Researcher: The target is a bacterial tyrosine-type recombinase/integrase, or possibly one domain of it.

Target sequence: MKEDKRPVKSLTNTQIKKLLPASKPYQTLQIRILLVLGTGLRHGDIEASRISDIDFENSFVTTRSKKTRKSMGSRPVPIRIMEEVKKHVSVLDPKQERIFIDRFNRYRWDQIREILGLSDLKFHDLH

Starting minibinder: MKNYLAKVFNGDKLIGFYGVDDIDSDGKEVTEEEAKEKISKAMSRYAEFNGLENISLEFVFADDLRDALELIKEEPPSVFGDELDDEFVDIILN

Predicted starting complex, target first:
């Protein structure tokens, strides 16, 4: 399949208002969306992040390289996003170390985009 | 793709919907029984976190995402907080 290249694109208010409600019952997808939007981290860095990398009290996330798993610094996160992240962590198995242990569900992401008319929006574009 | 969703009640009050993915960490399909177990464990932890004593579930598994979105189309109480509003969207965009 031929992949289109497009110029750098910022999300619109309307696109976010459609995207976030549609992902709400699919917690791990929505939290991925919120973390990318709130931190500006790449998808791969989000996947490597651990729960211990989150400072809920001061509202920041320490970044990790997916490849090396070493800390790469910290990013402030809006308090409203951190509240949703805290709720996500509250339903996880207490022994879970990573924020996400499931795979990114590209098929679910694609379905949501198609229904919302956002077919040109790739997940890394949220970055 | 299956949409494993539950209506979450506190007593008689519907407080929201909760769903789990149909693919596990190994890329294998999640069965309906596994989904019910995942949802039940997550909502048990949610109940403990929020001090809720009367949590119950009604599973409403849908065949595709559009059917699932029809089930939650109305603005239900959120299990995980309030509806996203313009202030929240402005925070994200700035």
């Amino acid at each position: 399949m031929k992949e289109d290249k497009r110029p750098v694109k910022s999300l619109t208010n309307t696109q976010i208002k459609k995207l976030l409600p549609a992902s709400k019952p699919y917690q791990t997808l929505q939290i991925r969306i919120l973390l990318v939007l709130g931190t500006g981290l790449r998808h791969g860095d989000i996947e490597a992040s651990r729960i211990s990398d989150i400072d809920f009290e001061n509202s920041f996330v320490t970044t990790r390289s997916k490849k090396t798993r070493k800390s790469m610094g910290s990013r402030p996160v809006p308090i409203r996003i951190m509240e949703e992240v805290k709720k996500h962590v509250s339903v996880l198995d207490p022994k879970q170390e990573r924020i996400f242990i499931d795979r990114f569900n590209r098929y679910r992401w694609d379905q949501i985009r198609e229904i919302l008319g956002l077919s040109d929006l790739k997940f890394h574009d949220l970055h | 793709m299956k949409n494993y969703l539950a209506k979450v009640f506190n007593g008689d009050k519907l407080i929201g919907f909760y769903g789990v993915d149909d693919i596990d960490s190994d890329g294998k399909e999640v069965t309906e029984e596994e989904a019910k177990e995942k949802i039940s464990k997550a909502m048990s932890r949610y109940a403990e976190f929020n001090g809720l004593e009367n949590i119950s579930l009604e599973f409403v598994f849908a065949d595709d995402l559009r059917d699932a979105l029809e089930l939650i189309k109305e603005e239900p109480p959120s299990v995980f907080g309030d509806e996203l509003d313009d202030e929240f969207v402005d925070i994200i965009l700035n």

Modeller: Every structure and outcome here comes from prediction, not from experiment.

Researcher: Quick check on p.Val89Ala, in the binder's third helix: predicted gain, loss or wash?

Modeller: A wash. Valine rests against target Asn13, Ile16 and Lys17, while the smaller alanine only grazes the first two. The extra bulk seems dispensable. The starting design remains the reference, the best so far, on which each mutant is built.

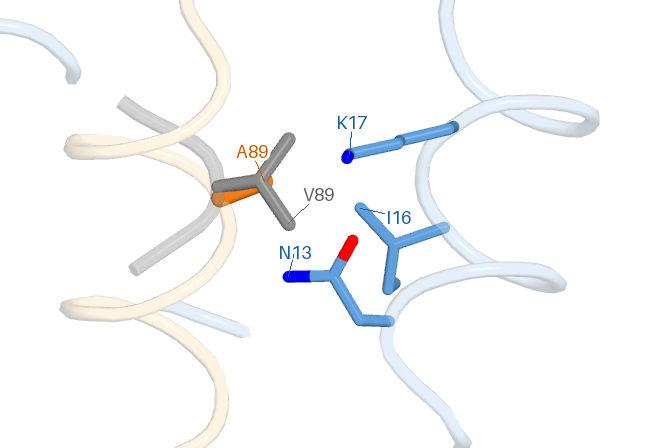
p.Val89Ala beside target Asn13, Ile16 and Lys17, with the old side chain gray, the new one orange and target residues blue. Here and below, any dashes link polar atoms that lie close in one sampled model; a bond that most other predictions lack is treated as absent in the text.

Researcher: Summarise the predicted effect of p.Asn3Trp/p.Gly19Tyr, in an early loop and the second strand.

Modeller: Reduced binding. In the reference, binder Asn3 hydrogen-bonds to target Tyr26 and Arg108, and Gly19 makes a backbone hydrogen bond with target Pro25. The mutant cannot be placed reliably. Large rings may crowd this close approach, but either change could be responsible.

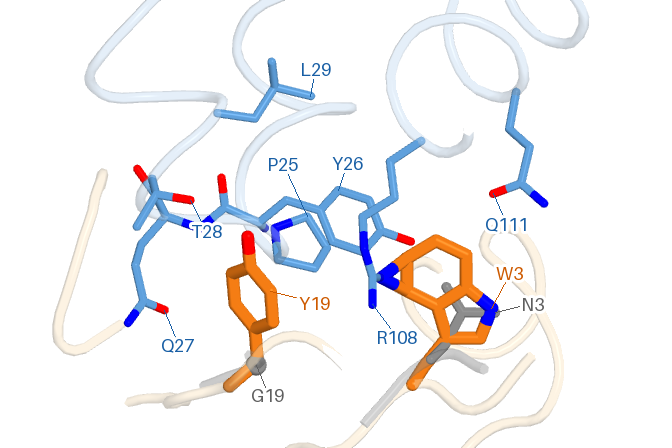
p.Asn3Trp/p.Gly19Tyr near target Pro25, Tyr26 and Arg108.

Researcher: Would p.Ala68Pro/p.Phe80Met, in the second helix and the loop after it, be a predicted gain or loss?

Modeller: A loss. Binder Ala68 just brushes target Tyr26, while Phe80 lies against target Gln27, Lys87 and Val91, its backbone bonding to Lys87. The mutant's position is uncertain. Proline could disrupt the helix, though its effect can't be separated from the methionine's.

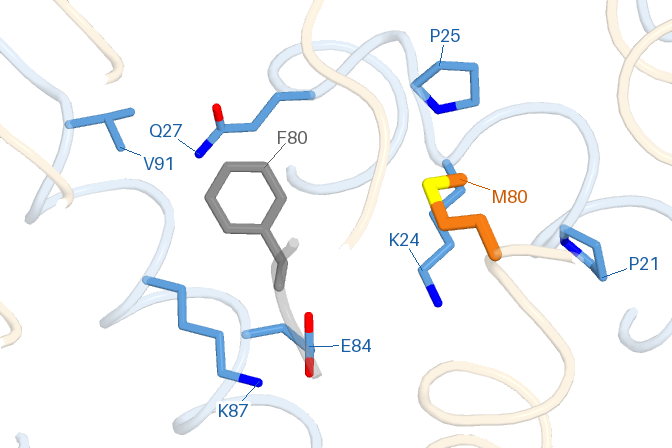
p.Phe80Met laid onto the earlier design's pose, near target Gln27, Lys87 and Val91.

Researcher: Does predicted binding get better or worse with p.Phe80Glu?

Modeller: Most likely neither. Glutamate keeps none of the ring's contacts steadily, even though target Lys87 offers an opposite charge. Elsewhere, binder Tyr18 reaches target Val91 and Glu83 forms a backbone hydrogen bond to target Arg80, which may compensate. Phe80 looks less essential than its contacts suggest.

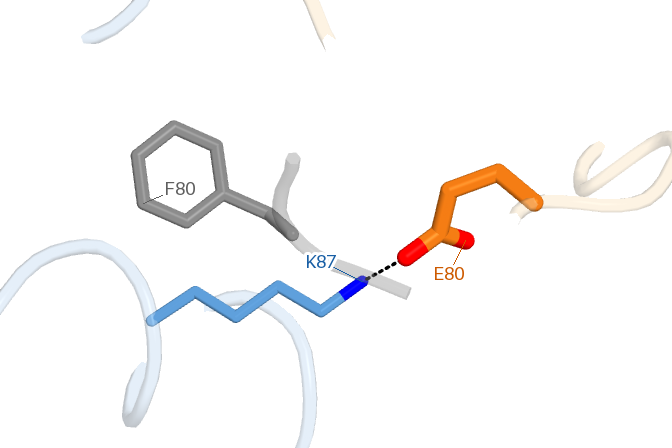
p.Phe80Glu and target Lys87, with the old binder laid onto the new pose.

Researcher: And p.Asp26Glu, in the loop after the second strand: gain, loss or wash?

Modeller: A predicted wash. Both acids only skim target Arg103, so the longer side chain keeps the charge without finding a firm salt bridge.

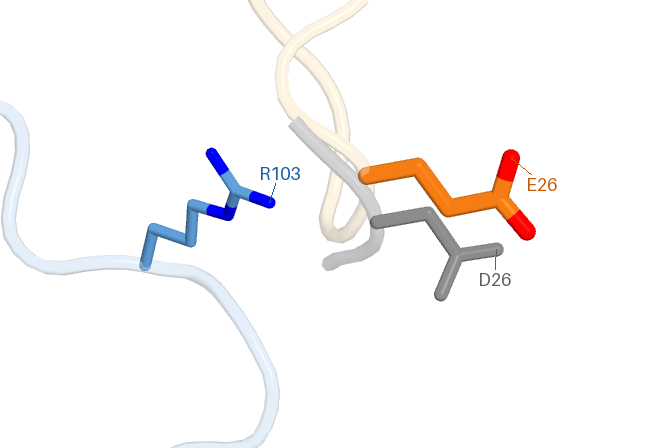
p.Asp26Glu beside target Arg103.

Researcher: Sum up the expected effect of p.Asp21His, earlier in that loop.

Modeller: Reduced binding. Binder Asp21 forms a salt bridge with target Arg108 and a hydrogen bond with Asn105, although it also sits near the like-charged Asp102. With histidine, no dependable arrangement emerges. I infer that the acid's attraction to Arg108 is worth more than relief from that repulsion.

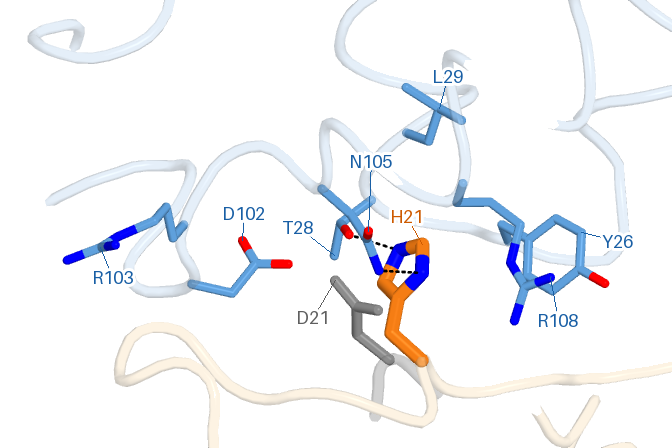
p.Asp21His among target Asp102, Asn105 and Arg108.

Researcher: Would p.Leu65Gly, in the second helix, help or hurt predicted binding?

Modeller: Neither. Leucine nestles among target Tyr26, Gln111, Ile112 and Ile115, a largely hydrophobic patch that glycine hardly reaches. Further along the helix, binder Leu69 picks up target Pro25 and Ile72 picks up Lys24. That may offset the lost side chain, although hydrogen bonds disappear elsewhere.

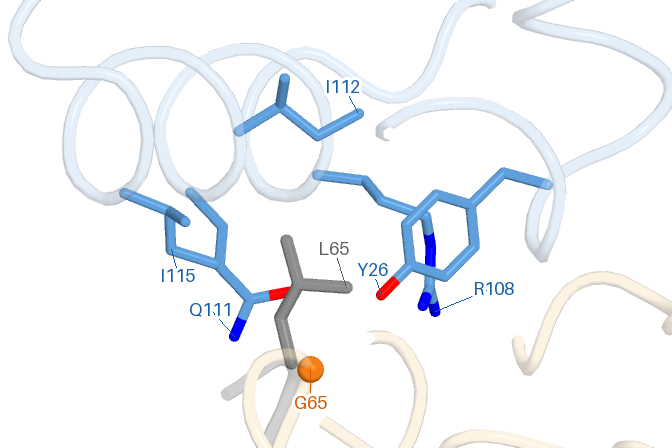
p.Leu65Gly facing target Tyr26, Gln111, Ile112 and Ile115.

Researcher: Is binding expected to get better or worse with the loop change p.Ser25Gln?

Modeller: Probably neither, with some doubt. Binder Ser25 lies at the fringe, in faint contact with target Ile101, Asp102 and Arg103. The mutant's placement is unreliable, so I can't say what glutamine does there.

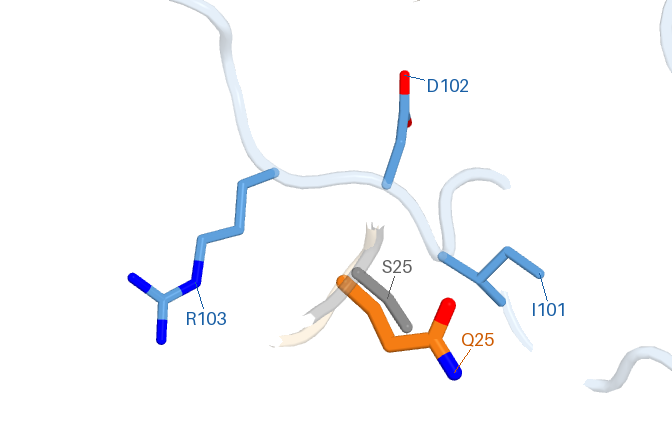
p.Ser25Gln near target Ile101, Asp102 and Arg103.

Researcher: Quick check on p.Gly27Ala/p.Phe80Arg, both in loops: gain, loss or wash?

Modeller: A predicted loss. Binder Gly27 only brushes target Arg103, and Phe80 lies against target Gln27, Lys87 and Val91. The mutant has no trustworthy pose. Arginine might be repelled by Lys87, or alanine might restrict a turn that needs glycine; the pair doesn't distinguish these.

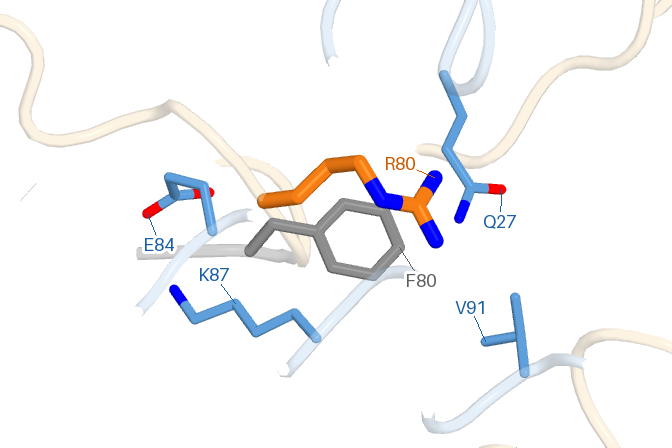
p.Phe80Arg near target Gln27, Glu84, Lys87 and Val91.

Researcher: Summarise the prediction for p.Leu65Asn/p.Phe88Tyr, in the second and third helices.

Modeller: Roughly unaltered binding, though the pose is uncertain. Binder Leu65 occupies the patch around target Ile115, and Phe88 sits against target Leu34, Arg80 and Ile81. Both changes add polarity at oily sites, but without dependable new contacts this is weak evidence that either is tolerated.

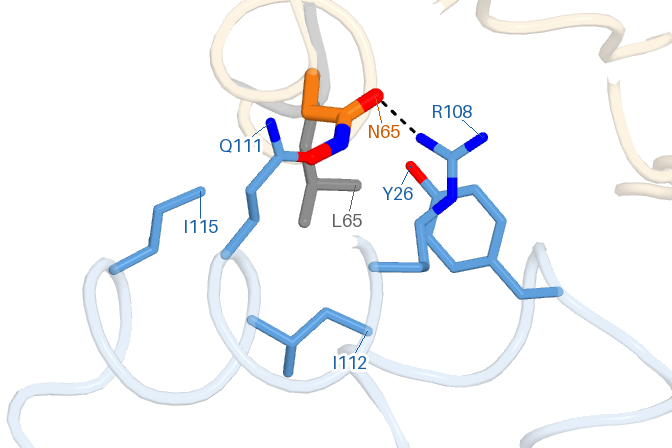
p.Leu65Asn facing target Tyr26, Gln111, Ile112 and Ile115.

Researcher: Would p.Tyr18Asn, in the second strand, be a gain or a loss?

Modeller: A loss, as modelled. Binder Tyr18 both leans on target Gln27 and hydrogen-bonds to it. The mutant doesn't settle convincingly on the target. Asparagine can form hydrogen bonds too, but probably lacks the ring's reach and surface, and it is less suited to a strand.

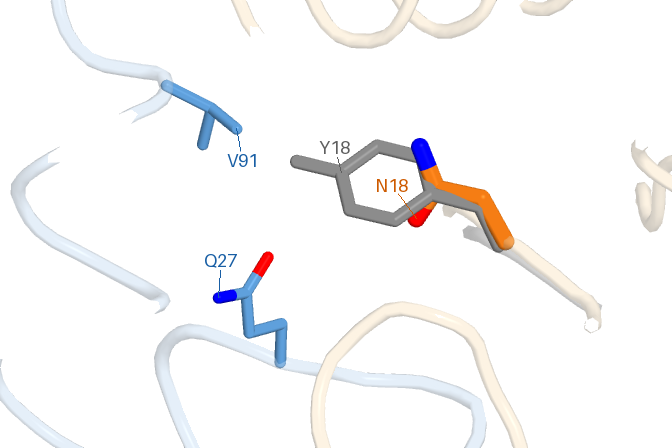
p.Tyr18Asn near target Gln27 and Val91.

Researcher: Does predicted binding improve or worsen with p.Arg45Gln, in the first helix?

Modeller: Most likely neither. Arginine runs along target Val91, Leu92 and Asp93, bonding to the Val91 backbone and forming a salt bridge with Asp93. Glutamine still touches Val91 and hydrogen-bonds to the backbone of target Ser90, Val91 and Leu92. The salt bridge appears replaceable.

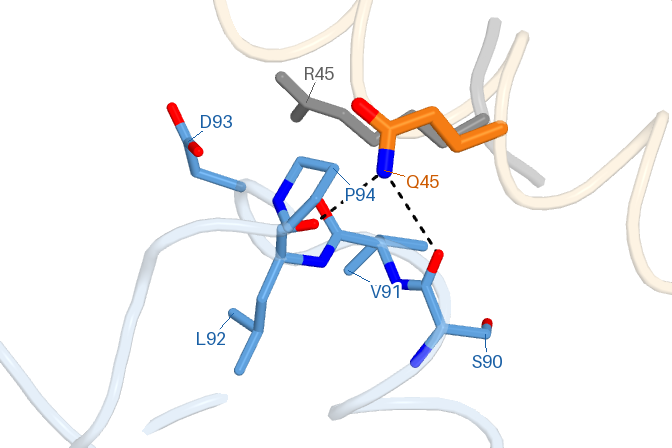
p.Arg45Gln beside target Ser90, Val91, Leu92 and Asp93.

Researcher: Gain, loss or wash for p.Gly19Trp/p.Gly27Trp?

Modeller: A predicted loss. Binder Gly19 brings its backbone up to target Pro25, while Gly27 is peripheral, near target Arg103. The mutant's placement is unresolved. Both mutants with a large ring at position 19 fare worse, which suggests limited room, but each carries another change.

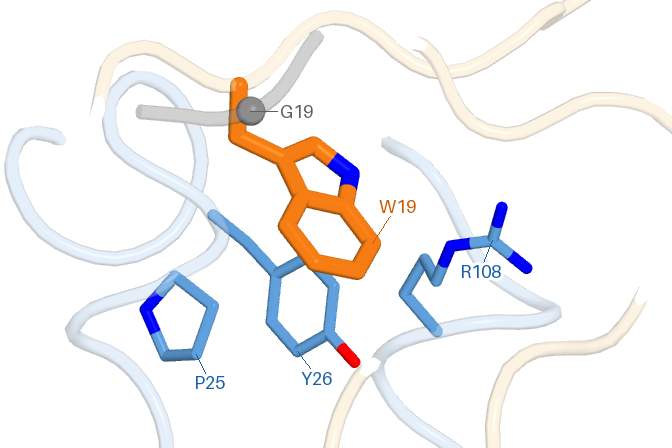
p.Gly19Trp near target Pro25, Tyr26 and Arg108.

Researcher: Summarise the expected consequence of p.Leu65Lys.

Modeller: Reduced binding, with no reliable pose. Lysine would bring a positive charge to leucine's site beside target Ile112 and Ile115, near Arg108. Since glycine is tolerated, the likely cost lies in accommodating that charge more than in losing leucine.

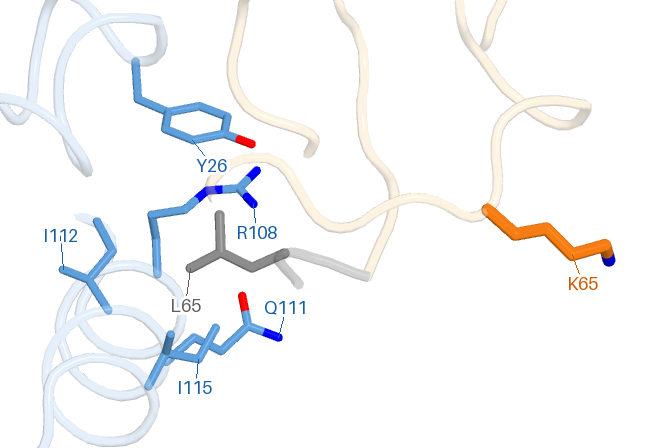
p.Leu65Lys laid onto the earlier design's pose, near target Tyr26, Arg108, Ile112 and Ile115.

Researcher: Would p.Arg45Phe be a predicted gain or loss?

Modeller: A gain. The ring gives up arginine's hydrogen bond and salt bridge but covers target Val91, Leu92 and Asp93 and extends to Pro94. Binder Tyr46 gains a backbone hydrogen bond with target Ser90, and Tyr18 meets Val91, although the bond from Gly19 to target Pro25 goes. Given the even result with glutamine, this surface seems to reward a broad nonpolar face over polar bonds. This mutant becomes the reference.

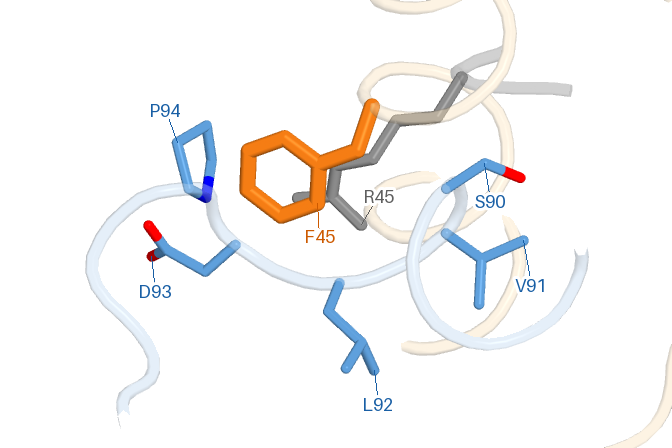
p.Arg45Phe beside target Val91, Leu92, Asp93 and Pro94.

Researcher: On that reference, does binding get better or worse with p.Leu65Ile?

Modeller: Better, the prediction says. Isoleucine keeps target Tyr26, Gln111 and Ile115 but loses Ile112, so the contacts don't explain the improvement. Its earlier branching may simply fit better. The change joins Phe45 in the reference.

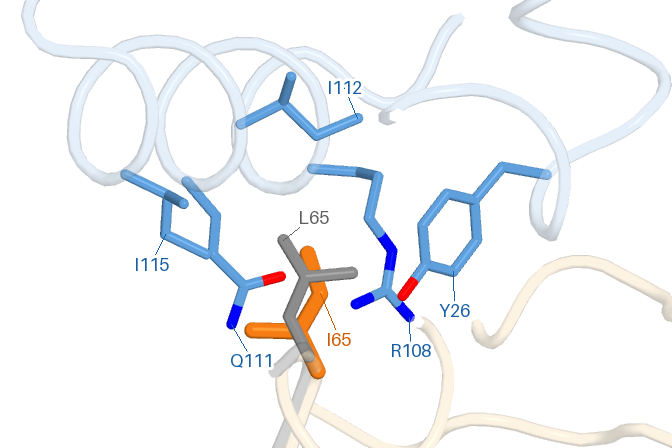
p.Leu65Ile facing target Tyr26, Gln111, Ile112 and Ile115.

Researcher: Quick check on p.Met43Glu, in the first helix: gain, loss or wash?

Modeller: A large predicted loss. In the reference, binder Met43 rests on target Val91, whereas glutamate finds no lasting partner. Binder Asp21 and Ile23 also come off target Asn105, while Phe80 moves against target Leu20 and Leu34. Those distant shifts suggest that a charge in this nonpolar position unsettles how the whole binder sits.

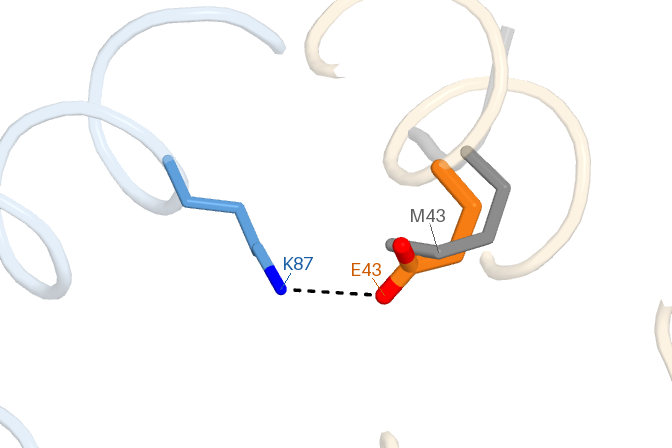
p.Met43Glu and target Lys87, with the old binder laid onto the new pose.

Researcher: Summarise the prediction for p.Val89Ala/p.Ile91Glu, both in the third helix.

Modeller: Enhanced binding. Alanine preserves valine's contacts with target Ile16 and Lys17. Binder Ile91 only skims target Pro78 and Arg80, but glutamate forms a salt bridge with Arg80, and binder Glu83 gains one too. Alanine alone made no difference earlier, which points to the glutamate, though that comparison used a different reference. Both changes are carried forward.

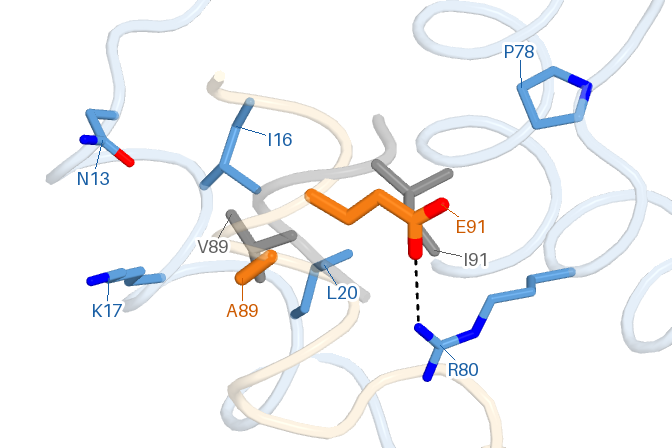
p.Val89Ala/p.Ile91Glu near target Ile16, Lys17, Pro78 and Arg80.

Researcher: Would p.Ile65Met/p.Glu83Trp, in the second helix and the loop after it, be a gain or a loss?

Modeller: A large loss, as modelled. Methionine keeps isoleucine's partners and adds target Ile112. Tryptophan lies against target Leu34 and Arg80 and retains a backbone bond to Arg80, but gives up Glu83's salt bridge there and its contacts with target Glu84. Losing that acid is a plausible cause. However, position 65 is sensitive even to leucine versus isoleucine, so methionine may share the blame.

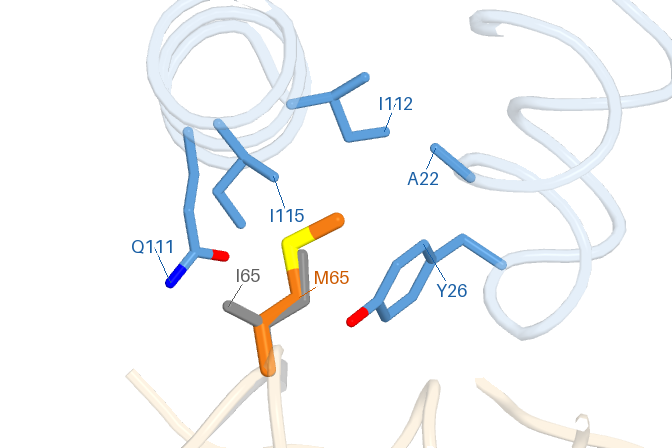
p.Ile65Met facing target Tyr26, Gln111, Ile112 and Ile115.

Researcher: Which design is best overall?

Modeller: The one carrying p.Arg45Phe/p.Leu65Ile/p.Val89Ala/p.Ile91Glu. It is predicted to bind far better than the starting design, and its interface is modelled with confidence.

Final sequence: MKNYLAKVFNGDKLIGFYGVDDIDSDGKEVTEEEAKEKISKAMSFYAEFNGLENISLEFVFADDIRDALELIKEEPPSVFGDELDDEFADEILN

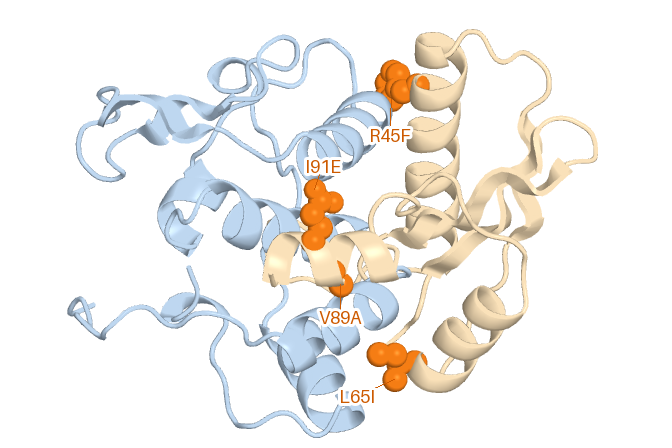
The final complex, with the target pale blue, the binder pale orange and side chains that differ from the start as orange spheres.

Researcher: What does this target want from a binder?

Modeller: The predictions favor nonpolar cover around target Val91, with an aromatic ring at binder position 45 reaching Pro94 and methionine at 43. Binder Tyr18 should keep its ring against target Gln27 and Val91. At position 65, facing target Tyr26, Gln111 and Ile115, isoleucine is preferred over leucine.

They also favor acids opposite the target's arginines: binder Asp21 at Arg108 and, on evidence from paired changes, Glu83 and Glu91 at Arg80. In the final model, binder Phe88, Ile92 and Leu93 add hydrophobic contact along target Leu34, Ile81 and Ile16, though none is changed alone. Alanine suffices at position 89, and position 80 can do without its ring.

The predictions argue against glutamate at 43, lysine at 65, histidine at 21 and asparagine at 18. More tentatively, avoid bulky rings at 19, proline in the second helix and tryptophan in place of Glu83.